# Side-chain swaps in a minibinder for a Bacteroides DUF4919 protein

The target is a DUF4919 domain-containing protein from Bacteroides.

Target sequence: MIYYKYSFTPNYQGSMYDMSQEYQNFMKLINEKKYEETNNAGTELLKKNPVFLQTLYEMGALVYMQSKDQEKMRSYTKRYAALITTITASGDGKTEDTAFKVIYFNDEYQVLNKLFLMENMKQQSLTDNKCDLIEFDKCKYYEGTQMYFDISRSLDFMHELLK

Starting binder: MKKKLSKEAKELLEIIKEIYDSGLYTDEDYAELIQLEALLIKVHPKGNEEMRKIVYERAKDFIKEIEEKAK

In silico complex, binder last:
């Protein structure tokens, strides 16, 4: 509930968050392996967007690579797991009515790639009911070859922003 | 732990703890084990039954993979 409700707070920046200069700089620092600078940038990102899954994932990995500090890694990983579980409790992904609810487009891929270990996406399309339909080669951990994500909060935010 | 865990979840967490204590894993294995441990704890009490089964199967498969590499 905390995850979805965040999209109604004044600090929610919508699904275009990962196009921000701050997020792009964070990802650049990760690629350059500048761990202390990345840790500082990620900490600031999480103050503004505490529920963005990829930032939490990367911060957990960064802390482990930088310091082997298991307690810090566990702290980020616990937050990540709590949010993944919130998303998976919101549906089963099998129909538009039971779609997994996400507030960032990027979080669709966190669910698919990190929980279900999807390897081969075939197609992504937007439905008439504000869902992303993602089609993929069958994988071991999901019954089916397609999954629905409800992205209505991201779409509604974008429509309001562009008016 | 304040949440009630299933017997299966408790057994899987004990095996993961034994793997940690053994030191027989790579850095990538450790990162995955920490993620699976957190999911086992978090998804069980109130999660979707289907998702719970997926997490258990993921954990069982990964534990088996680590044990096979240790041979």

All structures and binding effects here come from computer prediction, not laboratory measurement.

## 1. Tyr30→Leu

Q: Relative to the starting baseline, is the binder mutant Tyr30→Leu predicted to be tighter or looser?

A: Looser. On the binder's second helix, Tyr30 lies against target Tyr64, Gln70 and Met73 and hydrogen-bonds to Gln70. The mutant cannot be placed reliably, perhaps because leucine lacks both reach and a polar tip.

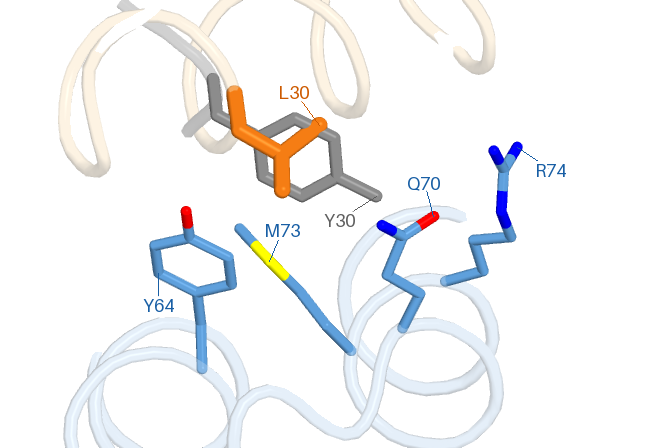
Tyr30→Leu beside target Tyr64, Gln70, Met73 and Arg74, with the old side chain gray, the new one orange and target residues blue. Each close-up shows one of several predicted models, with close polar atoms joined by dashes; the discussion ignores those that don't recur across predictions.

## 2. Glu57→Lys

Q: Judge Glu57→Lys: does predicted binding drop?

A: No, it climbs, making this the baseline. Either side chain rests against target Tyr141 from the third helix, while binder Arg58 loses target Leu117 and binder Asp61 loses its salt bridge to target Lys140. These contacts do not explain the gain.

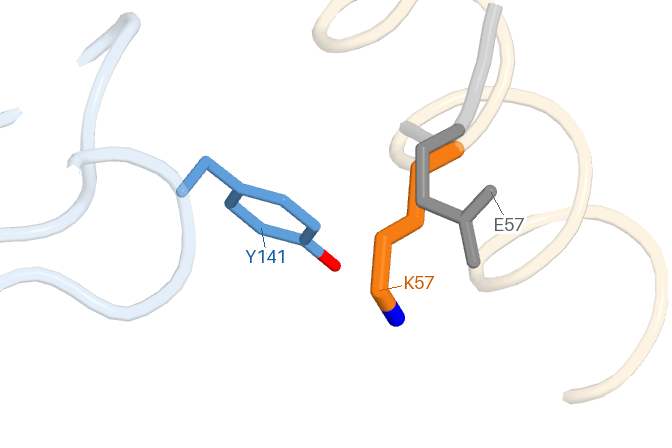
Glu57→Lys beside target Tyr141.

## 3. Asn48→Asp

Q: Does Asn48→Asp leave predicted affinity intact?

A: No, it drops. This loop asparagine grazes target Thr85, Thr88 and Ala89; aspartate brushes only Thr88. A charge may suit this neutral patch poorly, though such faint contacts settle little.

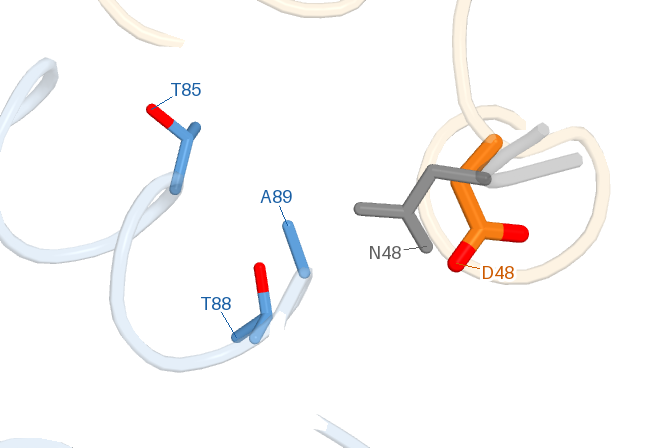
Asn48→Asp near target Thr85, Thr88 and Ala89.

## 4. Arg58→Ala

Q: How does Arg58→Ala affect modelled recognition of the target?

A: Recognition suffers. From the third helix, arginine hydrogen-bonds to the backbone of target Lys114 and Leu115 and leans on Leu115 and Tyr141. Alanine keeps only Tyr141, suggesting that the long hydrogen-bond donor matters.

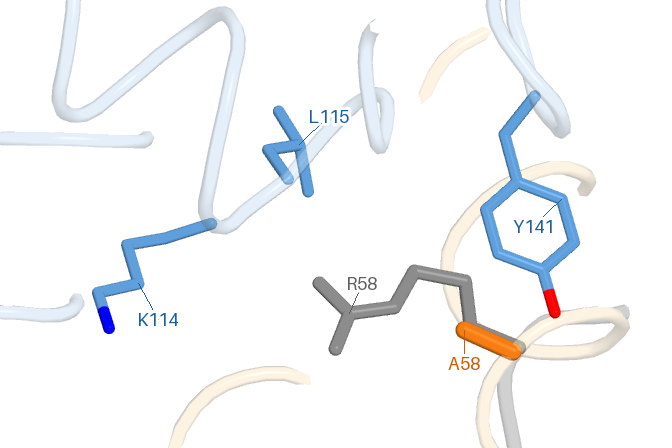
Arg58→Ala with target Lys114, Leu115 and Tyr141.

## 5. Asp61→Lys

Q: Is the Asp61→Lys mutant expected to bind more tightly or more loosely?

A: Far more loosely. Asp61, on the third helix, touches and hydrogen-bonds to target Tyr141. With lysine, no dependable arrangement emerges. It cannot accept a hydrogen bond and may repel nearby target Lys140.

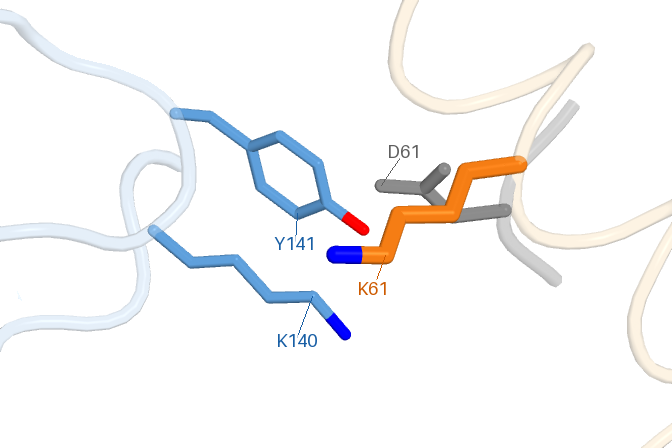
Asp61→Lys near target Lys140 and Tyr141.

## 6. Ala31→Ile

Q: Consider Ala31→Ile: does computed binding fall?

A: No, it rises, and the swap is kept. Alanine on the second helix hardly reaches target Met73. Isoleucine nestles among target Ala61, Tyr64, Met65 and Met73, a plausible hydrophobic fit, and binder Asp27 also gains contact with Met65.

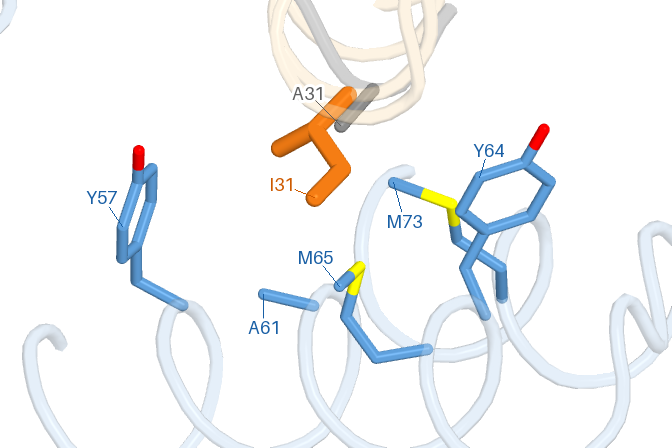
Ala31→Ile with target Tyr57, Ala61, Tyr64, Met65 and Met73.

## 7. Ala38→Trp + Leu39→Thr + Arg58→Phe + Glu65→Met

Q: Does predicted affinity survive these four swaps?

A: No, it falls steeply, and the binder's placement becomes uncertain. In the baseline, Ala38 meets target Thr77, Leu39 meets target Ala81 and Ile84, and Glu65 skims target Lys140. Phenylalanine cannot supply Arg58's bonds to the target backbone, and tryptophan may crowd the interface, but no single swap can be blamed.

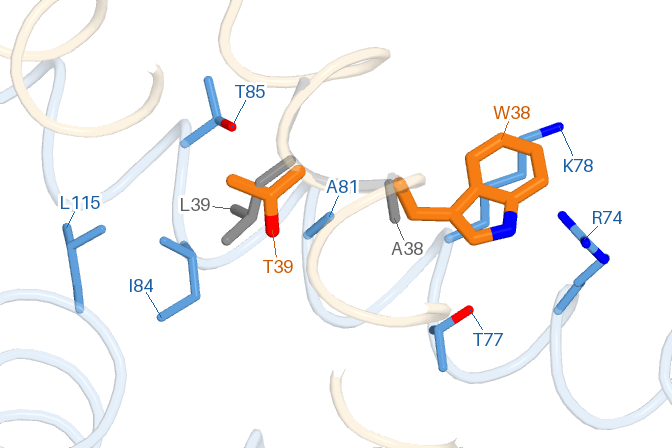
Ala38→Trp + Leu39→Thr with target Arg74, Thr77, Lys78, Ala81, Ile84, Thr85 and Leu115.

## 8. Ile31→Val + Lys42→Arg + Asn48→Tyr + Arg58→Leu

Q: What do these swaps do to modelled recognition?

A: It suffers badly, with no trustworthy complex. All four original residues touch the target: Ile31 in its hydrophobic patch, Lys42 at target Ala81 and Ala82, and Asn48 now through hydrogen bonds to target Thr88. Losing Arg58's bonds is again a suspect, though not isolated here.

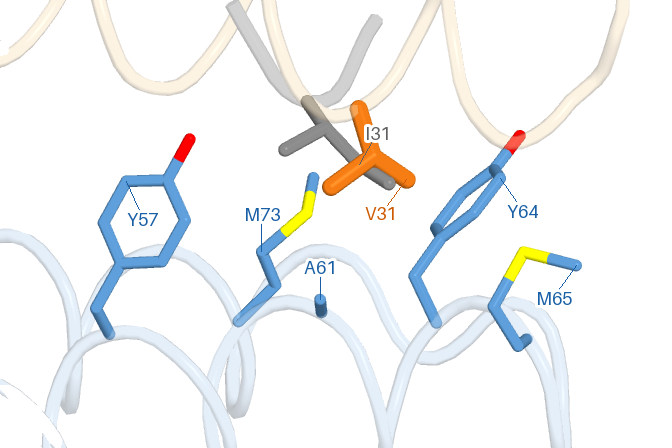
Ile31→Val with target Tyr57, Ala61, Tyr64, Met65 and Met73.

## 9. Ile34→Val

Q: Against the baseline, is Ile34→Val predicted to be tighter or looser?

A: Tighter, so it carries forward. Valine on the second helix keeps isoleucine's contacts with target Met73, Arg74 and Thr77. Binder Tyr20 and Tyr30 gain hydrogen bonds to Arg74, possibly because the smaller side chain leaves it room.

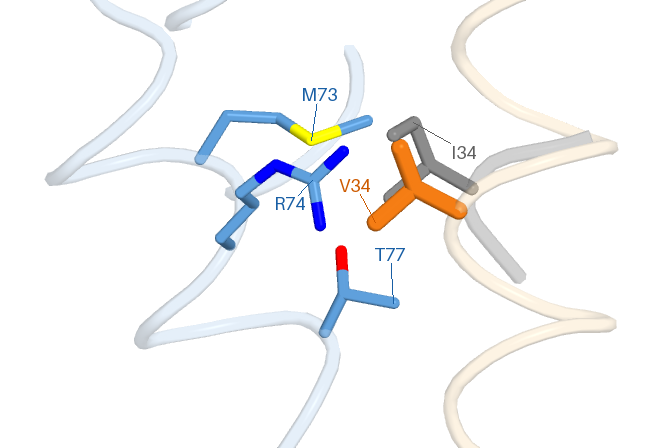
Ile34→Val against target Met73, Arg74 and Thr77.

## 10. Ile31→Ser

Q: Judge Ile31→Ser: does expected binding drop?

A: No, it holds about steady, and isoleucine stays. Serine gives up the hydrophobic patch, merely brushing target Met73, and binder Leu39 loses target Ile84. The contacts leave this tolerance unexplained, but filling the patch seems dispensable in this baseline.

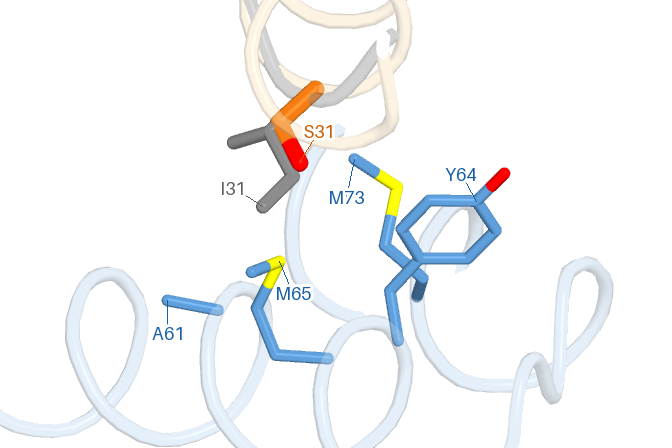
Ile31→Ser near target Ala61, Tyr64, Met65 and Met73.

## 11. Lys42→Ser + Ile54→Val

Q: Does Lys42→Ser + Ile54→Val leave predicted affinity intact?

A: Affinity actually increases, and both swaps join the baseline. On the second helix, Lys42 lies across target Ala81, Ala82 and Thr85; serine hydrogen-bonds to Thr85 and the Ala81 backbone. On the third, Val54 keeps target Phe116 and trades Tyr141 for Leu115. Binder Lys57 and Asp61 also pick up target Lys140. Either swap could be responsible.

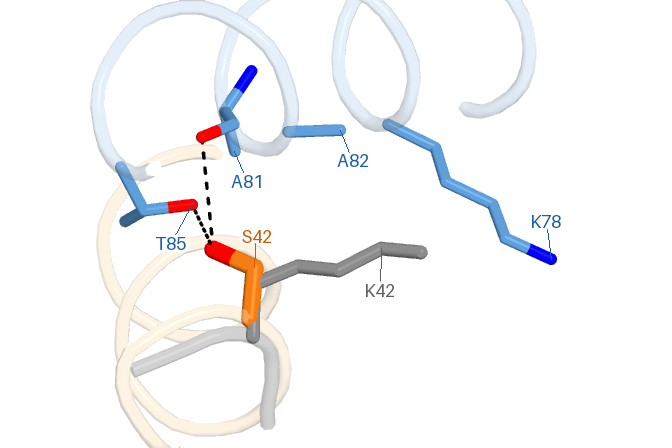
Lys42→Ser with target Lys78, Ala81, Ala82 and Thr85.

## 12. Lys4→Pro

Q: How does Lys4→Pro affect modelled recognition?

A: It looks essentially the same, and the baseline stands. Neither residue makes lasting target contact from this loop near the binder's N-terminus.

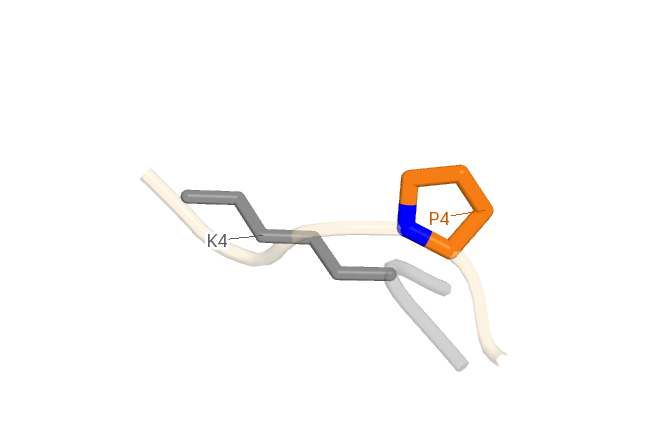
Lys4→Pro, with no target residue close enough to draw.

## 13. Tyr30→Lys + Ala38→Asp

Q: Is Tyr30→Lys + Ala38→Asp a tighter or looser binder in the prediction?

A: Neither; it roughly matches the baseline and is not kept. Lys30 preserves contact with target Tyr64 and the hydrogen bond to Gln70, but both tyrosine bonds to target Arg74 disappear. Where alanine only touched target Thr77, Asp38 forms a salt bridge with Arg74 and hydrogen-bonds to Thr77 and the Lys78 backbone. Gains and losses may cancel.

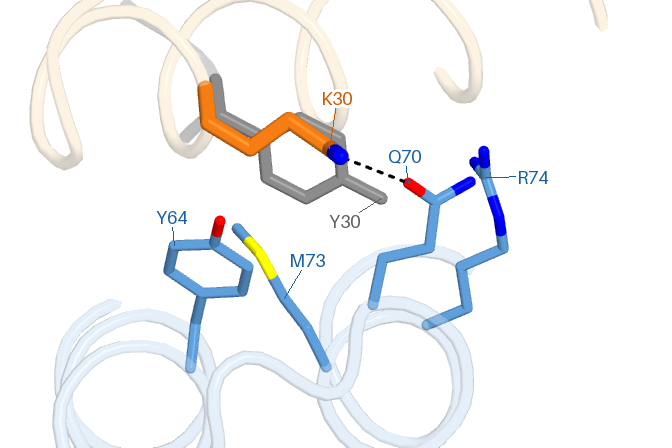
Tyr30→Lys with target Tyr64, Gln70, Met73 and Arg74.

## 14. Glu37→Trp

Q: Consider Glu37→Trp: does computed binding fall?

A: Yes, it falls. Tryptophan on the second helix lies against target Arg74 and Lys78 but forfeits glutamate's salt bridge to Arg74. Binder Tyr30 also loses its hydrogen bonds to target Gln70 and Arg74, although binder Tyr20 gains one to Gln70. This basic patch seems to prefer charge to bulk.

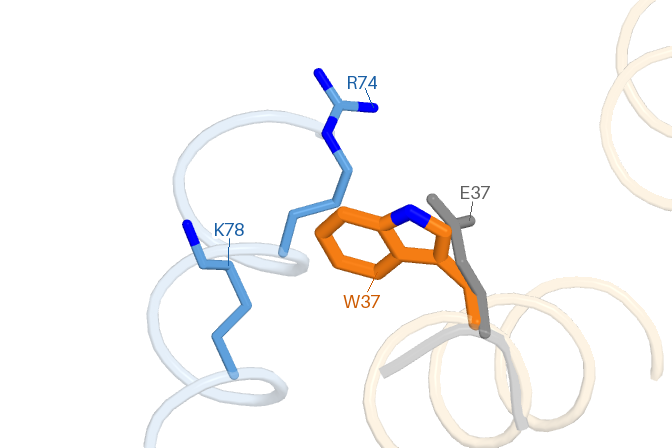
Glu37→Trp beside target Arg74 and Lys78.

## 15. Gln35→Asn

Q: Does Gln35→Asn preserve expected affinity?

A: Yes, roughly, so the baseline is unchanged. The shorter amide on the second helix keeps target Thr77 and lets go of target Tyr57, apparently a minor contact.

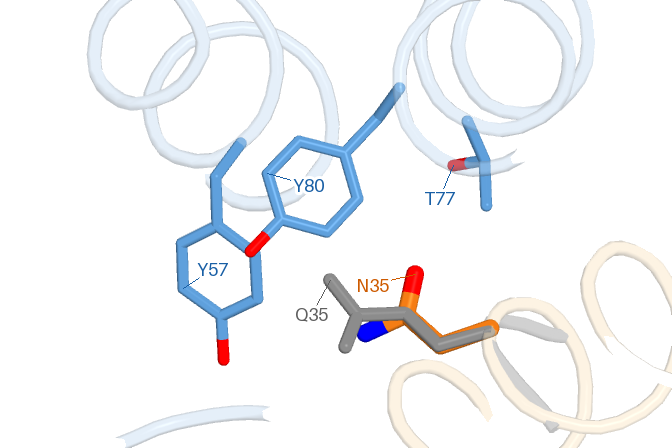
Gln35→Asn near target Tyr57, Thr77 and Tyr80.

## 16. Tyr30→Lys + Gln35→Asn + Asn48→Leu + Lys57→Glu

Q: What effect do these swaps have on modelled recognition?

A: Recognition suffers. Lys30 retains only target Tyr64, and Asn35 makes just glancing contacts. Leu48 exchanges a hydrogen bond to target Thr88 for contact with Thr85 and Ala89. Glu57 keeps target Tyr141, loses Lys140 and reverses an earlier favorable swap. Binder Tyr20 and Val34 also release target Arg74. The cost may be shared.

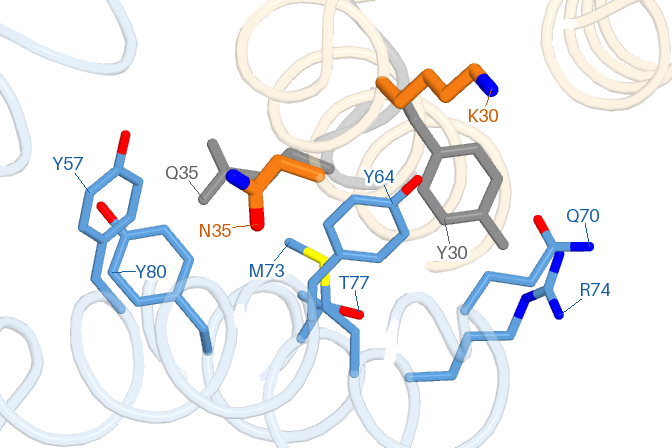
Tyr30→Lys + Gln35→Asn with target Tyr57, Tyr64, Gln70, Met73, Arg74, Thr77 and Tyr80.

## 17. Gln35→Asn + Ala38→Asp + Met51→Ile + Ala59→Ile

Q: Is this mutant predicted to be tighter or looser than the baseline?

A: Tighter, and all four swaps are kept. Asp38 adds a salt bridge to target Arg74, a hydrogen bond to Thr77 and contact with Lys78, while binder Tyr30 loses its Arg74 bond. Asn35 retains target Tyr57 and Thr77. On the third helix, Ile51 retains target Thr88 and Phe116, and position 59 still makes no sustained target contact. Asp38 is a plausible contributor but is never tested alone.

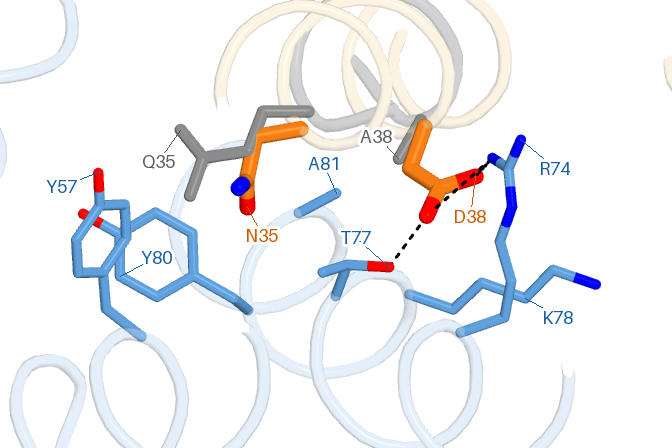
Ala38→Asp + Gln35→Asn with target Tyr57, Arg74, Thr77, Lys78, Tyr80 and Ala81.

## What this target wants from a binder

Mutant 17 is the best overall, with a confidently modelled interface and far better predicted binding than the start.

Final binder: MKKKLSKEAKELLEIIKEIYDSGLYTDEDYIELVNLEDLLISVHPKGNEEIRKVVYKRIKDFIKEIEEKAK

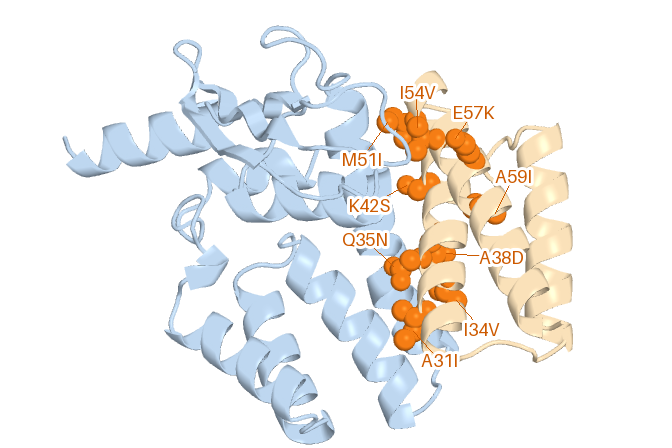
The final complex, with the target pale blue, the binder pale orange and side chains changed from the start as orange spheres.

Along the binder's second helix, the predictions favor a long, polar-tipped residue at 30 for target Gln70 and compact valine at 34. Acids at 37 and probably 38 suit target Arg74. Isoleucine at 31 fills the patch around target Met65 and Met73, although serine is tolerated. The best design also pairs Asp27 with target Lys68, sets Leu39 against Ala81 and Ile84, and bonds Ser42 to Thr85.

Along the third helix, the predictions favor Arg58 reaching the backbone of target Lys114 and Leu115, Asp61 bonding to target Tyr141, and lysine over glutamate at 57. Hydrophobic residues at 51 and 54 cover target Phe116.

The predictions argue against leucine at 30, tryptophan at 37, aspartate at 48, removing Arg58 and, especially, lysine at 61.